Mutating an antibody Fv against an enterococcal ArsC/Spx/MgsR family protein

The starting design is an antibody Fv, modelled against an ArsC/Spx/MgsR family protein from an unclassified Enterococcus.

The target, possibly one domain of that protein: MLTVYSSQNCTSSIKTKRWLEKNNVDFIEKSIAPQSMKSKDIKLLLRMIEDGPSELLNIYYKNIYCEFINHLNINELKFFLNDKPYVIQTPILVDEFRIVTGYNEFELLRFLPKRIERFDLASI

The starting design: VH: EVQLVESGGGLVQPGGSLRLSCAASEFNISSYLMSWVRQAPGKGLEWVSVIFYFDLSSYADSVKGRFTISRDSSKNTLYLQMNSLRAEDTAVYYCARDQYPVGFDYWGQGTLVTVSS VL: DIQMTQPPSPLFASVGDRVTITCRASQSIDDLLAWYQQKPGKAPKLLIYKASTLQSGVPSRFSGSGSETEFTLTISSLQPDDFATYYCQQSYALPFTFGQGTKVEIK

The predicted pose of the binder on its target:
């Protein structure tokens, strides 16, 4: 099930939700706001990112905070992101297979249902 | 109003040590990036060090390994421990609050460090 | 390290002049540039951040423009209080770096 982490008044979050709705992609929305992120949210995002928590930062904060945020333990990271949620690049789209940050039409195609052809069904 | 007051400057011989203090009021220093910025007499501004949330730090190459930035949240005070001082460390040292990405919005009035035989 | 270059100092001007101070970065810094004013014996004072945003309490005769590598501070009508040294500073990457400063002096 696709989860979309979004923030209020974020143009990219709005565009992303509109794109998903237009393409009939079901999703659960979770809000990013002060103190909104639970330990399970942090653990999920950390499982899905490849190069550390700095992947979650928006462009204004990435160059300064990259080294800092990548050295935080999980409790410190949860505290930091909940205290300063505005540093997070929204939207964040995550399912069991992948994570995407920001509005990116190319990456959004990966959330479309795959077509099943008759030969594929026969070979199960 | 927000205030930053530096202290601990003075005359020291090369190879000596000093500890600078910066007392902050009207804000919690643990909630901001805090930096030291120095200015040699008649020269421009040079960033020295920053302390991040959770006391992680970064340093200019010219001071790395000799200077240590720290803070005491219970005293709302920023420190710069300066070891192995050199003549080129002679400067007025400012502490500054960083409201990134705004920049250094509040500065102290500075404390003079003179490294001379 | 990102080098910040300000053209020659001092810059001579008279009260009422339009004064333009330039700053060049050795690489793109987006809009992450601040301008400071410093008077002798005083700490620097933030004037402009994010290239063009005026800090609260700063007179509207000050303005900033530019992006990427080329930035300008403009004083639309120089006042006696504006004779000072002006520094640009990038906040794009550590180490933070300043230009050498441009001193505005009376003609």
């Amino acid at each position: 099930m696709l989860t979309v982490y979004s923030s209020q008044n974020c143009t990219s979050s709005i565009k992303t939700k509109r794109w998903l709705e237009k393409n009939n992609v079901d999703f659960i929305e979770k809000s990013i706001a002060p103190q909104s992120m639970k330990s399970k949210d942090i653990k999920l995002l950390l499982r899905m990112i490849e190069d550390g928590p700095s992947e979650l930062l928006n462009i204004y904060y990435k160059n300064i905070y990259c080294e800092f945020i990548n050295h935080l333990n999980i409790n410190e990271l949860k505290f930091f992101l909940n205290d300063k949620p505005y540093v997070i690049q929204t939207p964040i789209l995550v399912d069991e297979f992948r994570i995407v940050t920001g509005y990116n039409e190319f990456e959004l195609l990966r959330f479309l249902p795959k077509r099943i052809e008759r030969f594929d069904l026969a070979s199960i | 109003e927000v205030q930053l007051v530096e202290s601990g400057g003075g005359l020291v011989q090369p190879g000596g040590s000093l500890r600078l203090s910066c007392a902050a009021s009207e804000f919690n220093i643990s909630s901001y990036l805090m930096s030291w910025v120095r200015q040699a007499p008649g020269k421009g501004l040079e960033w020295v060090s920053v302390i991040f949330y959770f006391d992680l730090s970064s340093y200019a190459d010219s001071v790395k390994g000799r200077f240590t930035i720290s803070r005491d949240s219970s005293k709302n005070t920023l420190y710069l421990q300066m070891n192995s001082l050199r003549a080129e460390d002679t400067a007025v040292y400012y502490c500054a609050r960083d409201q990134y990405p705004v920049g250094f919005d509040y500065w102290g009035q500075g404390t003079l460090v003179t490294v001379s035989s | 390290d990102i080098q910040m270059t300000q053209p020659p100092s001092p810059l001579f001007a008279s009260v009422g002049d339009r004064v333009t101070i330039t700053c060049r970065a050795s690489q793109s810094i987006d809009d992450l540039l601040a301008w400071y004013q410093q008077k002798p014996g005083k700490a620097p004072k933030l004037l402009i951040y994010k290239a063009s945003t005026l800090q609260s309490g700063v007179p509207s005769r000050f303005s900033g423009s530019g992006s990427e590598t080329e930035f300008t501070l403009t004083i639309s009508s120089l006042q006696p209080d504006d004779f000072a040294t002006y520094y640009c500073q990038q906040s794009y990457a550590l180490p933070f770096t300043f230009g050498q400063g441009t001193k505005v002096e009376i003609k």

Binder residues carry H: for the heavy chain or L: for the light, numbered sequentially along each chain; target residues have no prefix. In CDR-H2, H:F52, H:Y53, H:F54 and H:L56 gather around F68 on a helical, largely hydrophobic surface, while H:L33 meets Y65. CDR-H3 lies against the loop bearing Y60 and Y61. The light chain also surrounds Y60, and its CDR-L3 reaches N63 and I64.

All structures and effects of mutation here are inferred by computation, and none is measured. Each variant is built on and compared with the incumbent, the best design so far.

1. What does L:Y92W do in CDR-L3, where the tyrosine touches N63 and hydrogen-bonds to it? Result: It is predicted to strengthen binding and becomes the incumbent. The tryptophan gives up the hydrogen bond but stays against N63 and also reaches I59. Covering that hydrophobic side chain with a broader ring probably outweighs the lost bond.

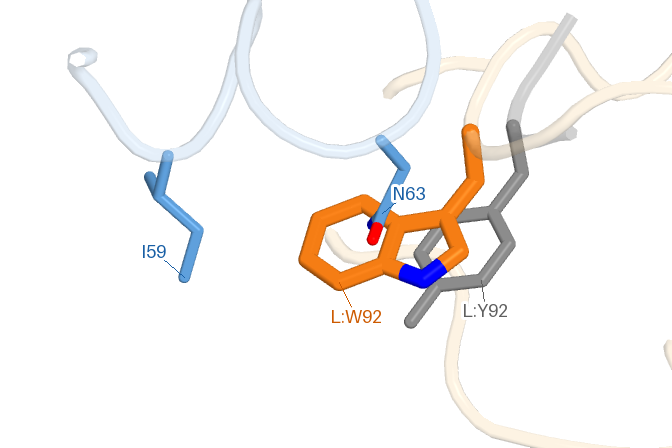
L:Y92W beside I59 and N63, with the old side chain gray, the new one orange and target residues blue. Only one of the repeated predictions is pictured each time, with dashes for its possible hydrogen bonds; some don't hold up in repeat predictions, and the text doesn't count them.

2. H:Y53 rests against Y65, F68, F80 and K84. How does an acid fare there, in H:Y53E? Result: Predicted binding is about the same, and the incumbent stays. The glutamate still touches F68 and F80, hydrogen-bonds to Y65 and forms a salt bridge with K84. These polar contacts may only repay the loss of the ring and the cost of stripping water from a charge.

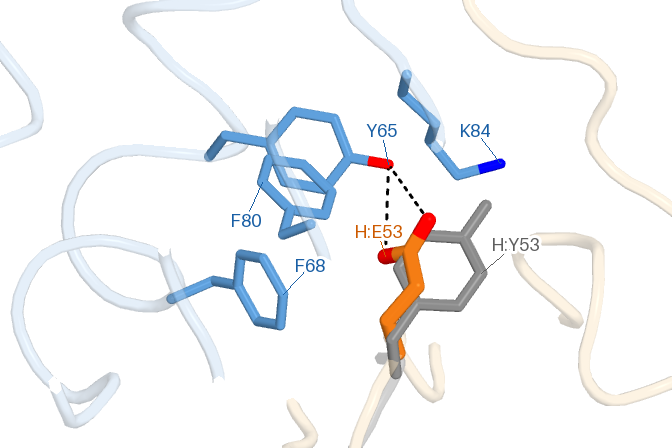
H:Y53E with Y65, F68, F80 and K84.

3. In CDR-L1, L:D31 hydrogen-bonds to Y60, and in CDR-L3, L:F96 contacts I64. What follows from L:D31F/L:F96Y? Result: The pair is predicted to destabilize the complex and is dropped. L:F31 only grazes Y60, L:K50 loses its contact with that residue, and L:Y96 remains on I64. Phenylalanine cannot accept a hydrogen bond as aspartate does, so a looser hold on Y60 is a plausible cause, though the added hydroxyl near I64 may contribute.

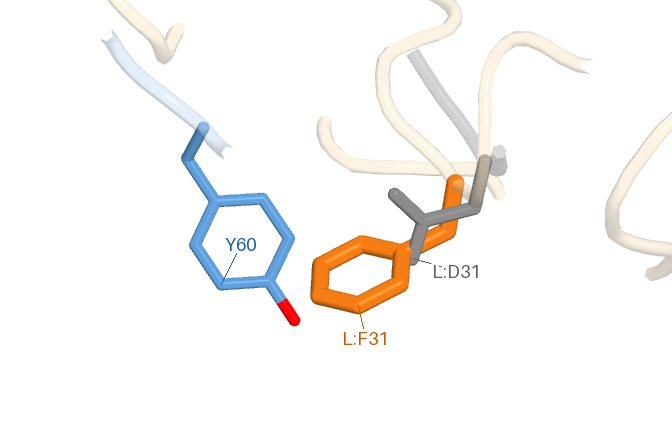
L:D31F next to Y60.

4. What if H:Y53P replaces the tyrosine spanning Y65, F68, F80 and K84 with a compact proline? Result: There is no appreciable predicted change, so tyrosine is retained. Proline touches only F68. Elsewhere, the backbone of H:S31 gains a hydrogen bond to K84, and L:D31 sits less snugly on Y60. The tyrosine's many contacts apparently add little that cannot be replaced.

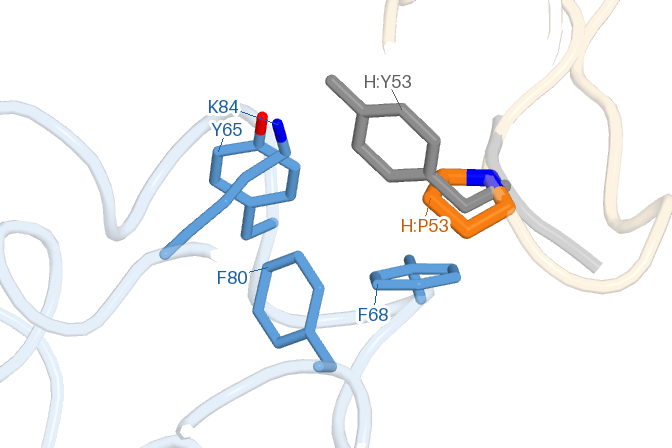
H:Y53P with Y65, F68, F80 and K84.

5. H:F52 covers I64, Y65 and F68, while H:F54 covers F68, L72, E76 and F79. What happens with H:F52V/H:F54N? Result: This is a far poorer predicted binder, and it is discarded. The variant cannot be placed reliably on the target, so its contacts are unknown. A short valine and a polar asparagine probably cannot cover the hydrophobic surface as the rings do, but their separate effects are unresolved.

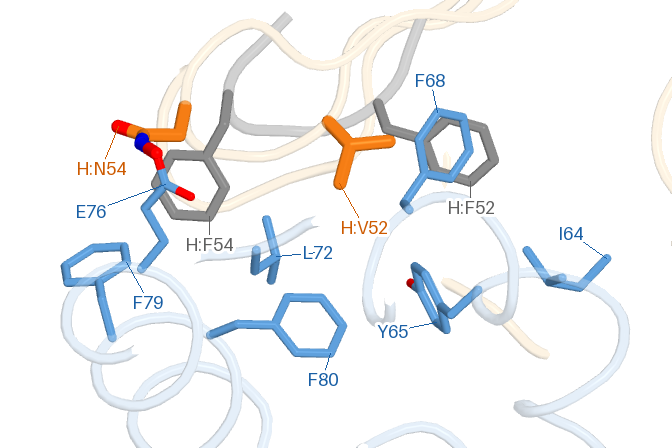
The site of H:F52V/H:F54N, with I64, Y65, F68, L72, E76, F79 and F80.

6. E76 is acidic, while the other neighbours of H:F54, namely F68, L72 and F79, are nonpolar. How does H:F54R suit that mixture? Result: A large predicted loss leaves the incumbent in place. Arginine touches only F79 and makes no salt bridge with E76. Although the backbone of H:Y100 gains a hydrogen bond to Y61, H:F52 comes away from I64 and F68, and H:P101 from Y61. Since one mutation does all this, the ring at H:54 likely helps seat the whole heavy chain.

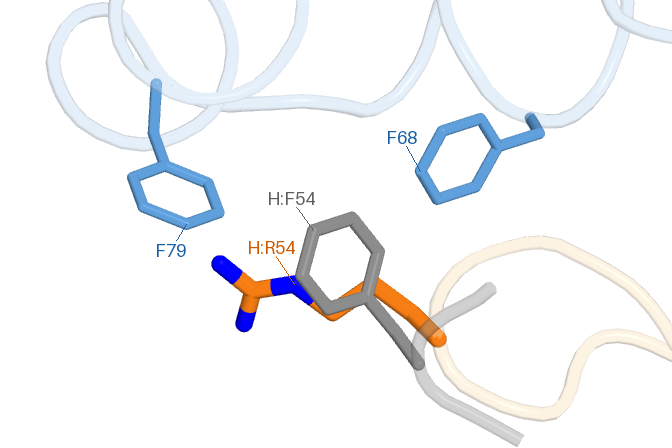
H:F54R near F68 and F79, with the old binder laid onto the new pose.

7. L:L32 leans on Y60, and L:W92 on I59 and N63. What do flexible methionines offer in L:L32M/L:W92M? Result: They are predicted to weaken binding and are not kept. L:M32 maintains contact with Y60, but L:M92 only brushes I59, N63 and I64, while L:A93 settles against N63. Losing the broad tryptophan ring is the likelier cause, in keeping with variant 1, although neither mutation is tested alone.

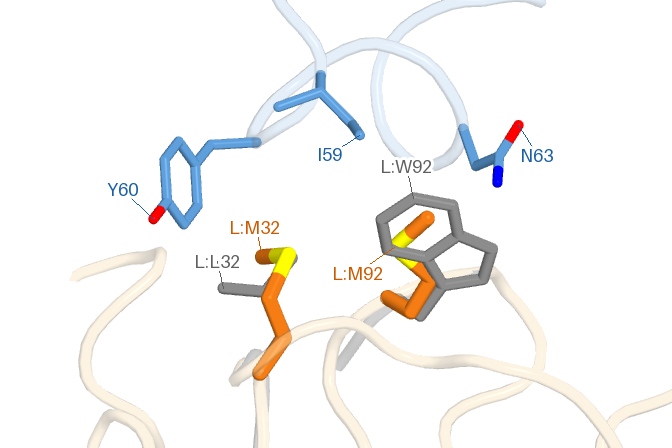
L:L32M/L:W92M with I59, Y60 and N63.

8. H:Y53F removes just the hydroxyl from the ring lying among Y65, F68, F80 and K84. Does it matter? Result: The prediction is essentially unchanged, as is the incumbent. Phenylalanine keeps F68, F80 and K84 and lets go of Y65. With glutamate and proline also tolerated, this position seems to need neither the hydroxyl nor the aromatic ring.

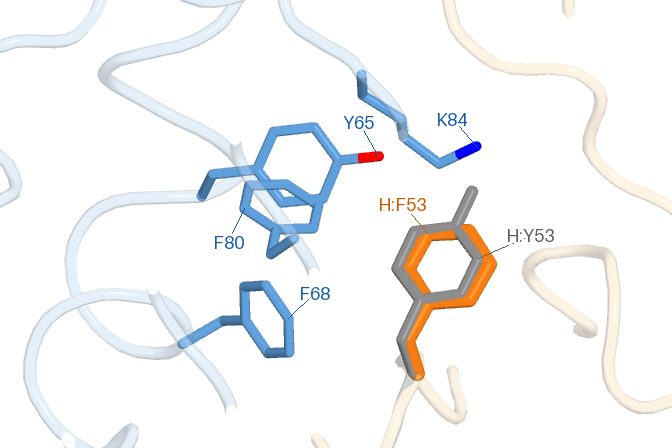
H:Y53F with Y65, F68, F80 and K84.

9. In CDR-H3, H:Y100 hydrogen-bonds to the backbone of Y60 and contacts Y60, Y61 and I64. What comes of H:Y100D? Result: The variant is about level in predicted binding and is not adopted. Aspartate abandons those partners and instead touches and hydrogen-bonds to Y86. The new interaction may compensate, or the tyrosine may have contributed less than its contacts suggest.

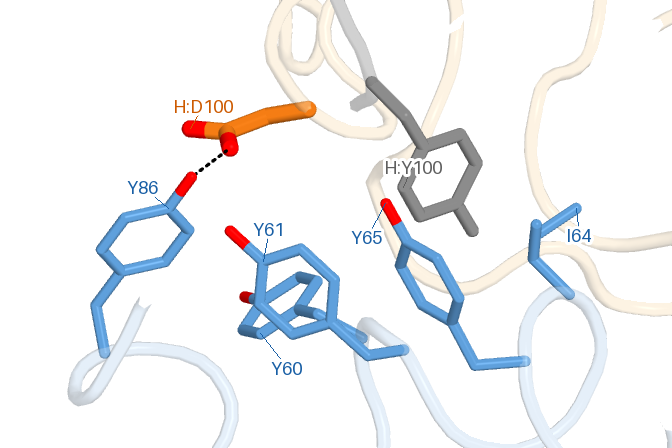
H:Y100D with Y60, Y61, I64, Y65 and Y86.

10. How does H:Y100H compare with the same tyrosine and its hold on Y60, Y61 and I64? Result: Histidine is predicted to stabilize the complex, and it joins L:W92 in the incumbent. It preserves the hydrogen bond to the Y60 backbone and the contact with Y61, and its own backbone now bonds to Y61. A smaller polar ring may fit this loop more comfortably while retaining partners that aspartate gives up.

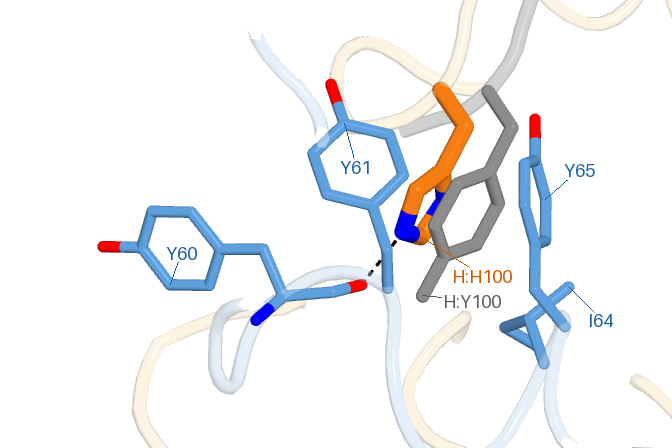
H:Y100H with Y60, Y61, I64 and Y65.

11. H:Y53 lies by Y65, F68, F80 and K84, and H:F54 by F68, L72, E76 and F79. What is the effect of H:Y53R/H:F54M? Result: The pair brings a predicted loss and is set aside. H:R53 forms a salt bridge with D83 but sits close to the like charge of K84, and H:M54 touches only F79. H:L33 leaves Y65 and H:F52 leaves I64, which H:H100 now meets. The resemblance to variant 6 points to the missing phenylalanine, though charge repulsion may share the blame.

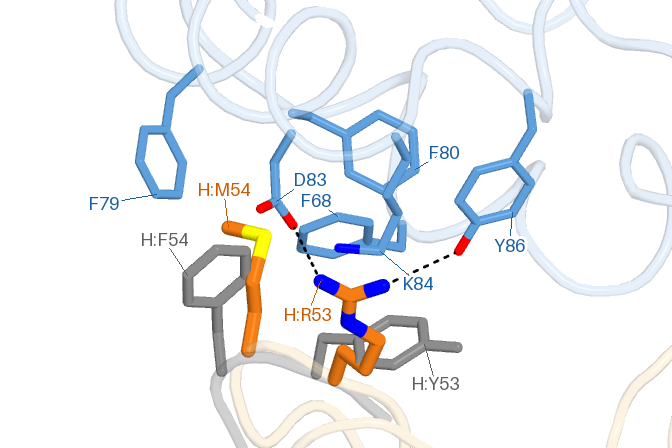
H:Y53R/H:F54M with F68, F79, F80, D83, K84 and Y86, the old binder laid onto the new pose.

12. L:L94 in CDR-L3 makes only glancing contact with I64. What does L:L94N change? Result: It is a poorer predicted binder, so leucine stays. Asparagine touches I64 just as lightly, and H:H100 gains contact with that residue. The contacts do not explain the loss; perhaps an amide is unwelcome beside this nonpolar side chain, or the loop's shape is affected.

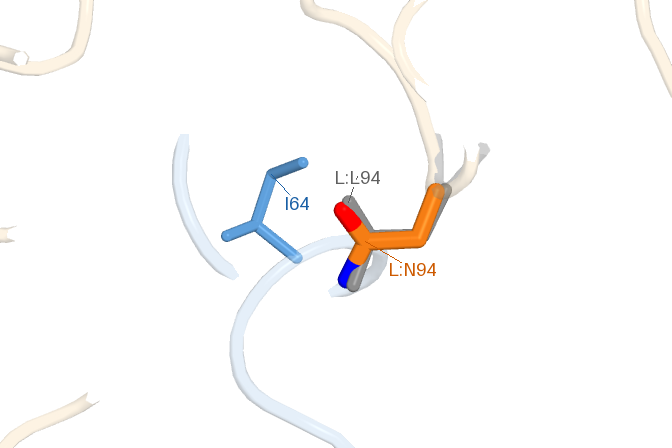
L:L94N beside I64.

13. In the incumbent, H:S31 of CDR-H1 hydrogen-bonds through its backbone to K84. What does the bulk of H:S31W bring? Result: Neither a gain nor a loss is predicted, and serine remains. Tryptophan merely skims D83 and K84, the backbone bond disappears, and L:W92 loses contact with N63. This charged edge seems to give a large ring little to settle against.

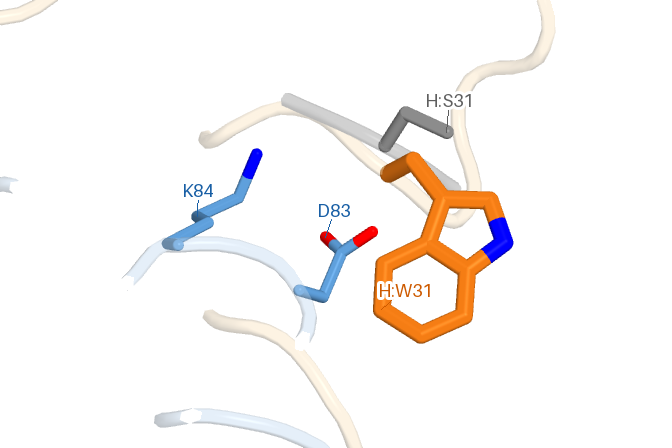
H:S31W near D83 and K84.

14. H:P101 now lightly touches Y60 and Y61, and L:S91 does the same to I64. How does H:P101T/L:S91I fare? Result: Binding is predicted to weaken, and neither mutation is carried forward. H:T101 lies more closely against both tyrosines and H:H100 reaches I64, but L:I91 remains marginal. Meanwhile, the H:H100 backbone loses its bond to Y61, and H:Y53 leaves Y65. Proline may help hold CDR-H3 in shape, or isoleucine may crowd its neighbours.

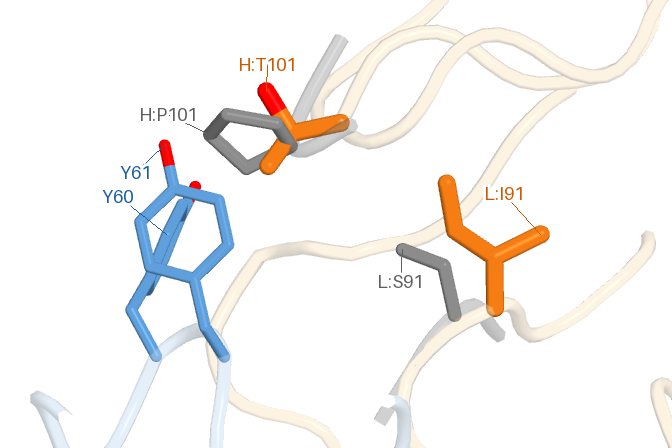
H:P101T/L:S91I with Y60 and Y61.

15. L:S91 is at the fringe of I64, and L:A93 at the fringe of N63 and I64. What happens when L:S91G/L:A93L shrinks one and enlarges the other? Result: Predicted binding holds roughly steady, and the incumbent stands. L:L93 rests against N63, L:G91 stays peripheral, and H:H100 picks up I64. Leucine against a polar amide may earn little, or the two mutations may offset each other.

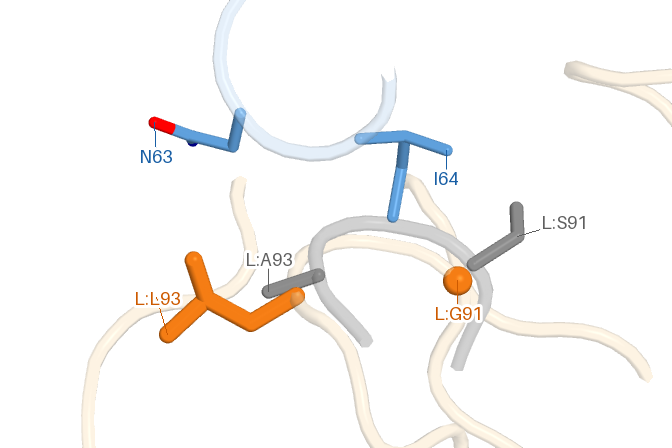
L:S91G/L:A93L with N63 and I64.

16. H:Y53 adjoins Y65, F68, F80 and K84, and L:L32 adjoins Y60. What does H:Y53R/L:L32Y do across the two chains? Result: It is predicted to destabilize the complex severely and is rejected. No dependable binding arrangement emerges, so any explanation is tentative. Arginine may be repelled by K84, as variant 11 suggests, or the larger tyrosine may crowd Y60.

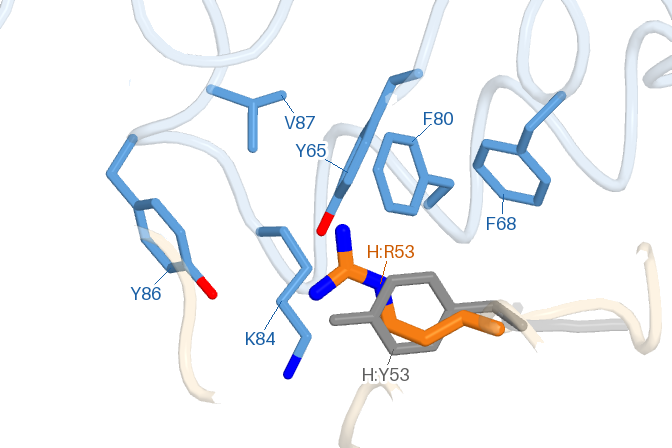
H:Y53R with Y65, F68, F80, K84, Y86 and V87, the variant laid onto the earlier design's pose.

17. H:S31 bonds through its backbone to K84, and H:L56 touches F68. What follows from the opposite charges of H:S31D/H:L56R? Result: The pair gives a predicted gain and becomes the incumbent. H:R56 keeps contact with F68, hydrogen-bonds to the H71 backbone and forms a salt bridge with E76, whereas H:D31 only grazes K84. Arginine's long stem can cover a ring while its charged tip reaches polar partners. That makes it the likelier contributor, though no variant isolates it.

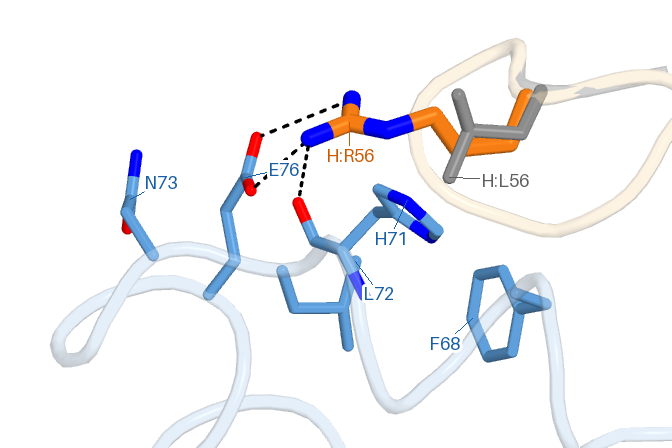
H:L56R with F68, H71, L72, N73 and E76.

The best design overall carries H:S31D/H:L56R/H:Y100H/L:Y92W. It is a far better predicted binder than the start, and its interface is modelled with confidence.

Its sequence: VH: EVQLVESGGGLVQPGGSLRLSCAASEFNISDYLMSWVRQAPGKGLEWVSVIFYFDRSSYADSVKGRFTISRDSSKNTLYLQMNSLRAEDTAVYYCARDQHPVGFDYWGQGTLVTVSS VL: DIQMTQPPSPLFASVGDRVTITCRASQSIDDLLAWYQQKPGKAPKLLIYKASTLQSGVPSRFSGSGSETEFTLTISSLQPDDFATYYCQQSWALPFTFGQGTKVEIK

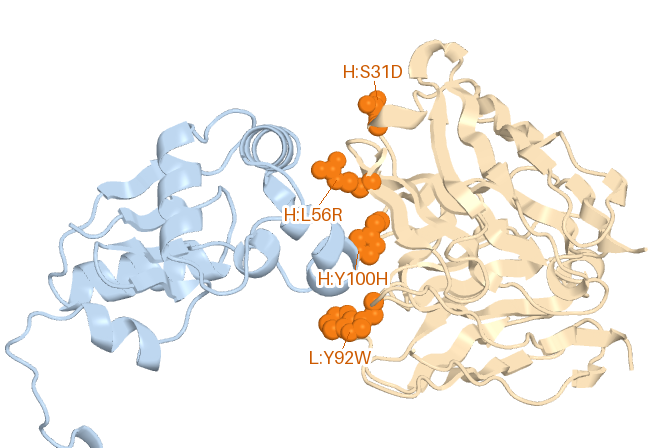
The whole final complex, with the target pale blue, the binder pale orange and side chains that differ from the start as orange spheres.

What does this target want from a binder? The predictions favor aromatic cover over its hydrophobic helical surface. The clearest case is phenylalanine at H:54, against F68, L72, F79 and F80, with H:F52 alongside on I64, Y65 and F68. At the rim, they favor arginine at H:56 reaching E76 and the H71 backbone, with the caveat that it arrives together with H:D31.

On the neighbouring loop, they favor histidine at H:100 bonding to the Y60 backbone, and a broad tryptophan at L:92 over I59 and N63. Leucine is preferred to asparagine at L:94 near I64. L:D31, L:L32, L:F96 and H:P101 look worth keeping, although each is changed only as part of a pair.

H:53 accepts glutamate, proline or phenylalanine without predicted benefit, but both variants with arginine there, close to K84, are poorer predicted binders. The predictions argue most strongly against giving up the ring at H:54, and they offer no reward for bulk alone at the edge of the interface.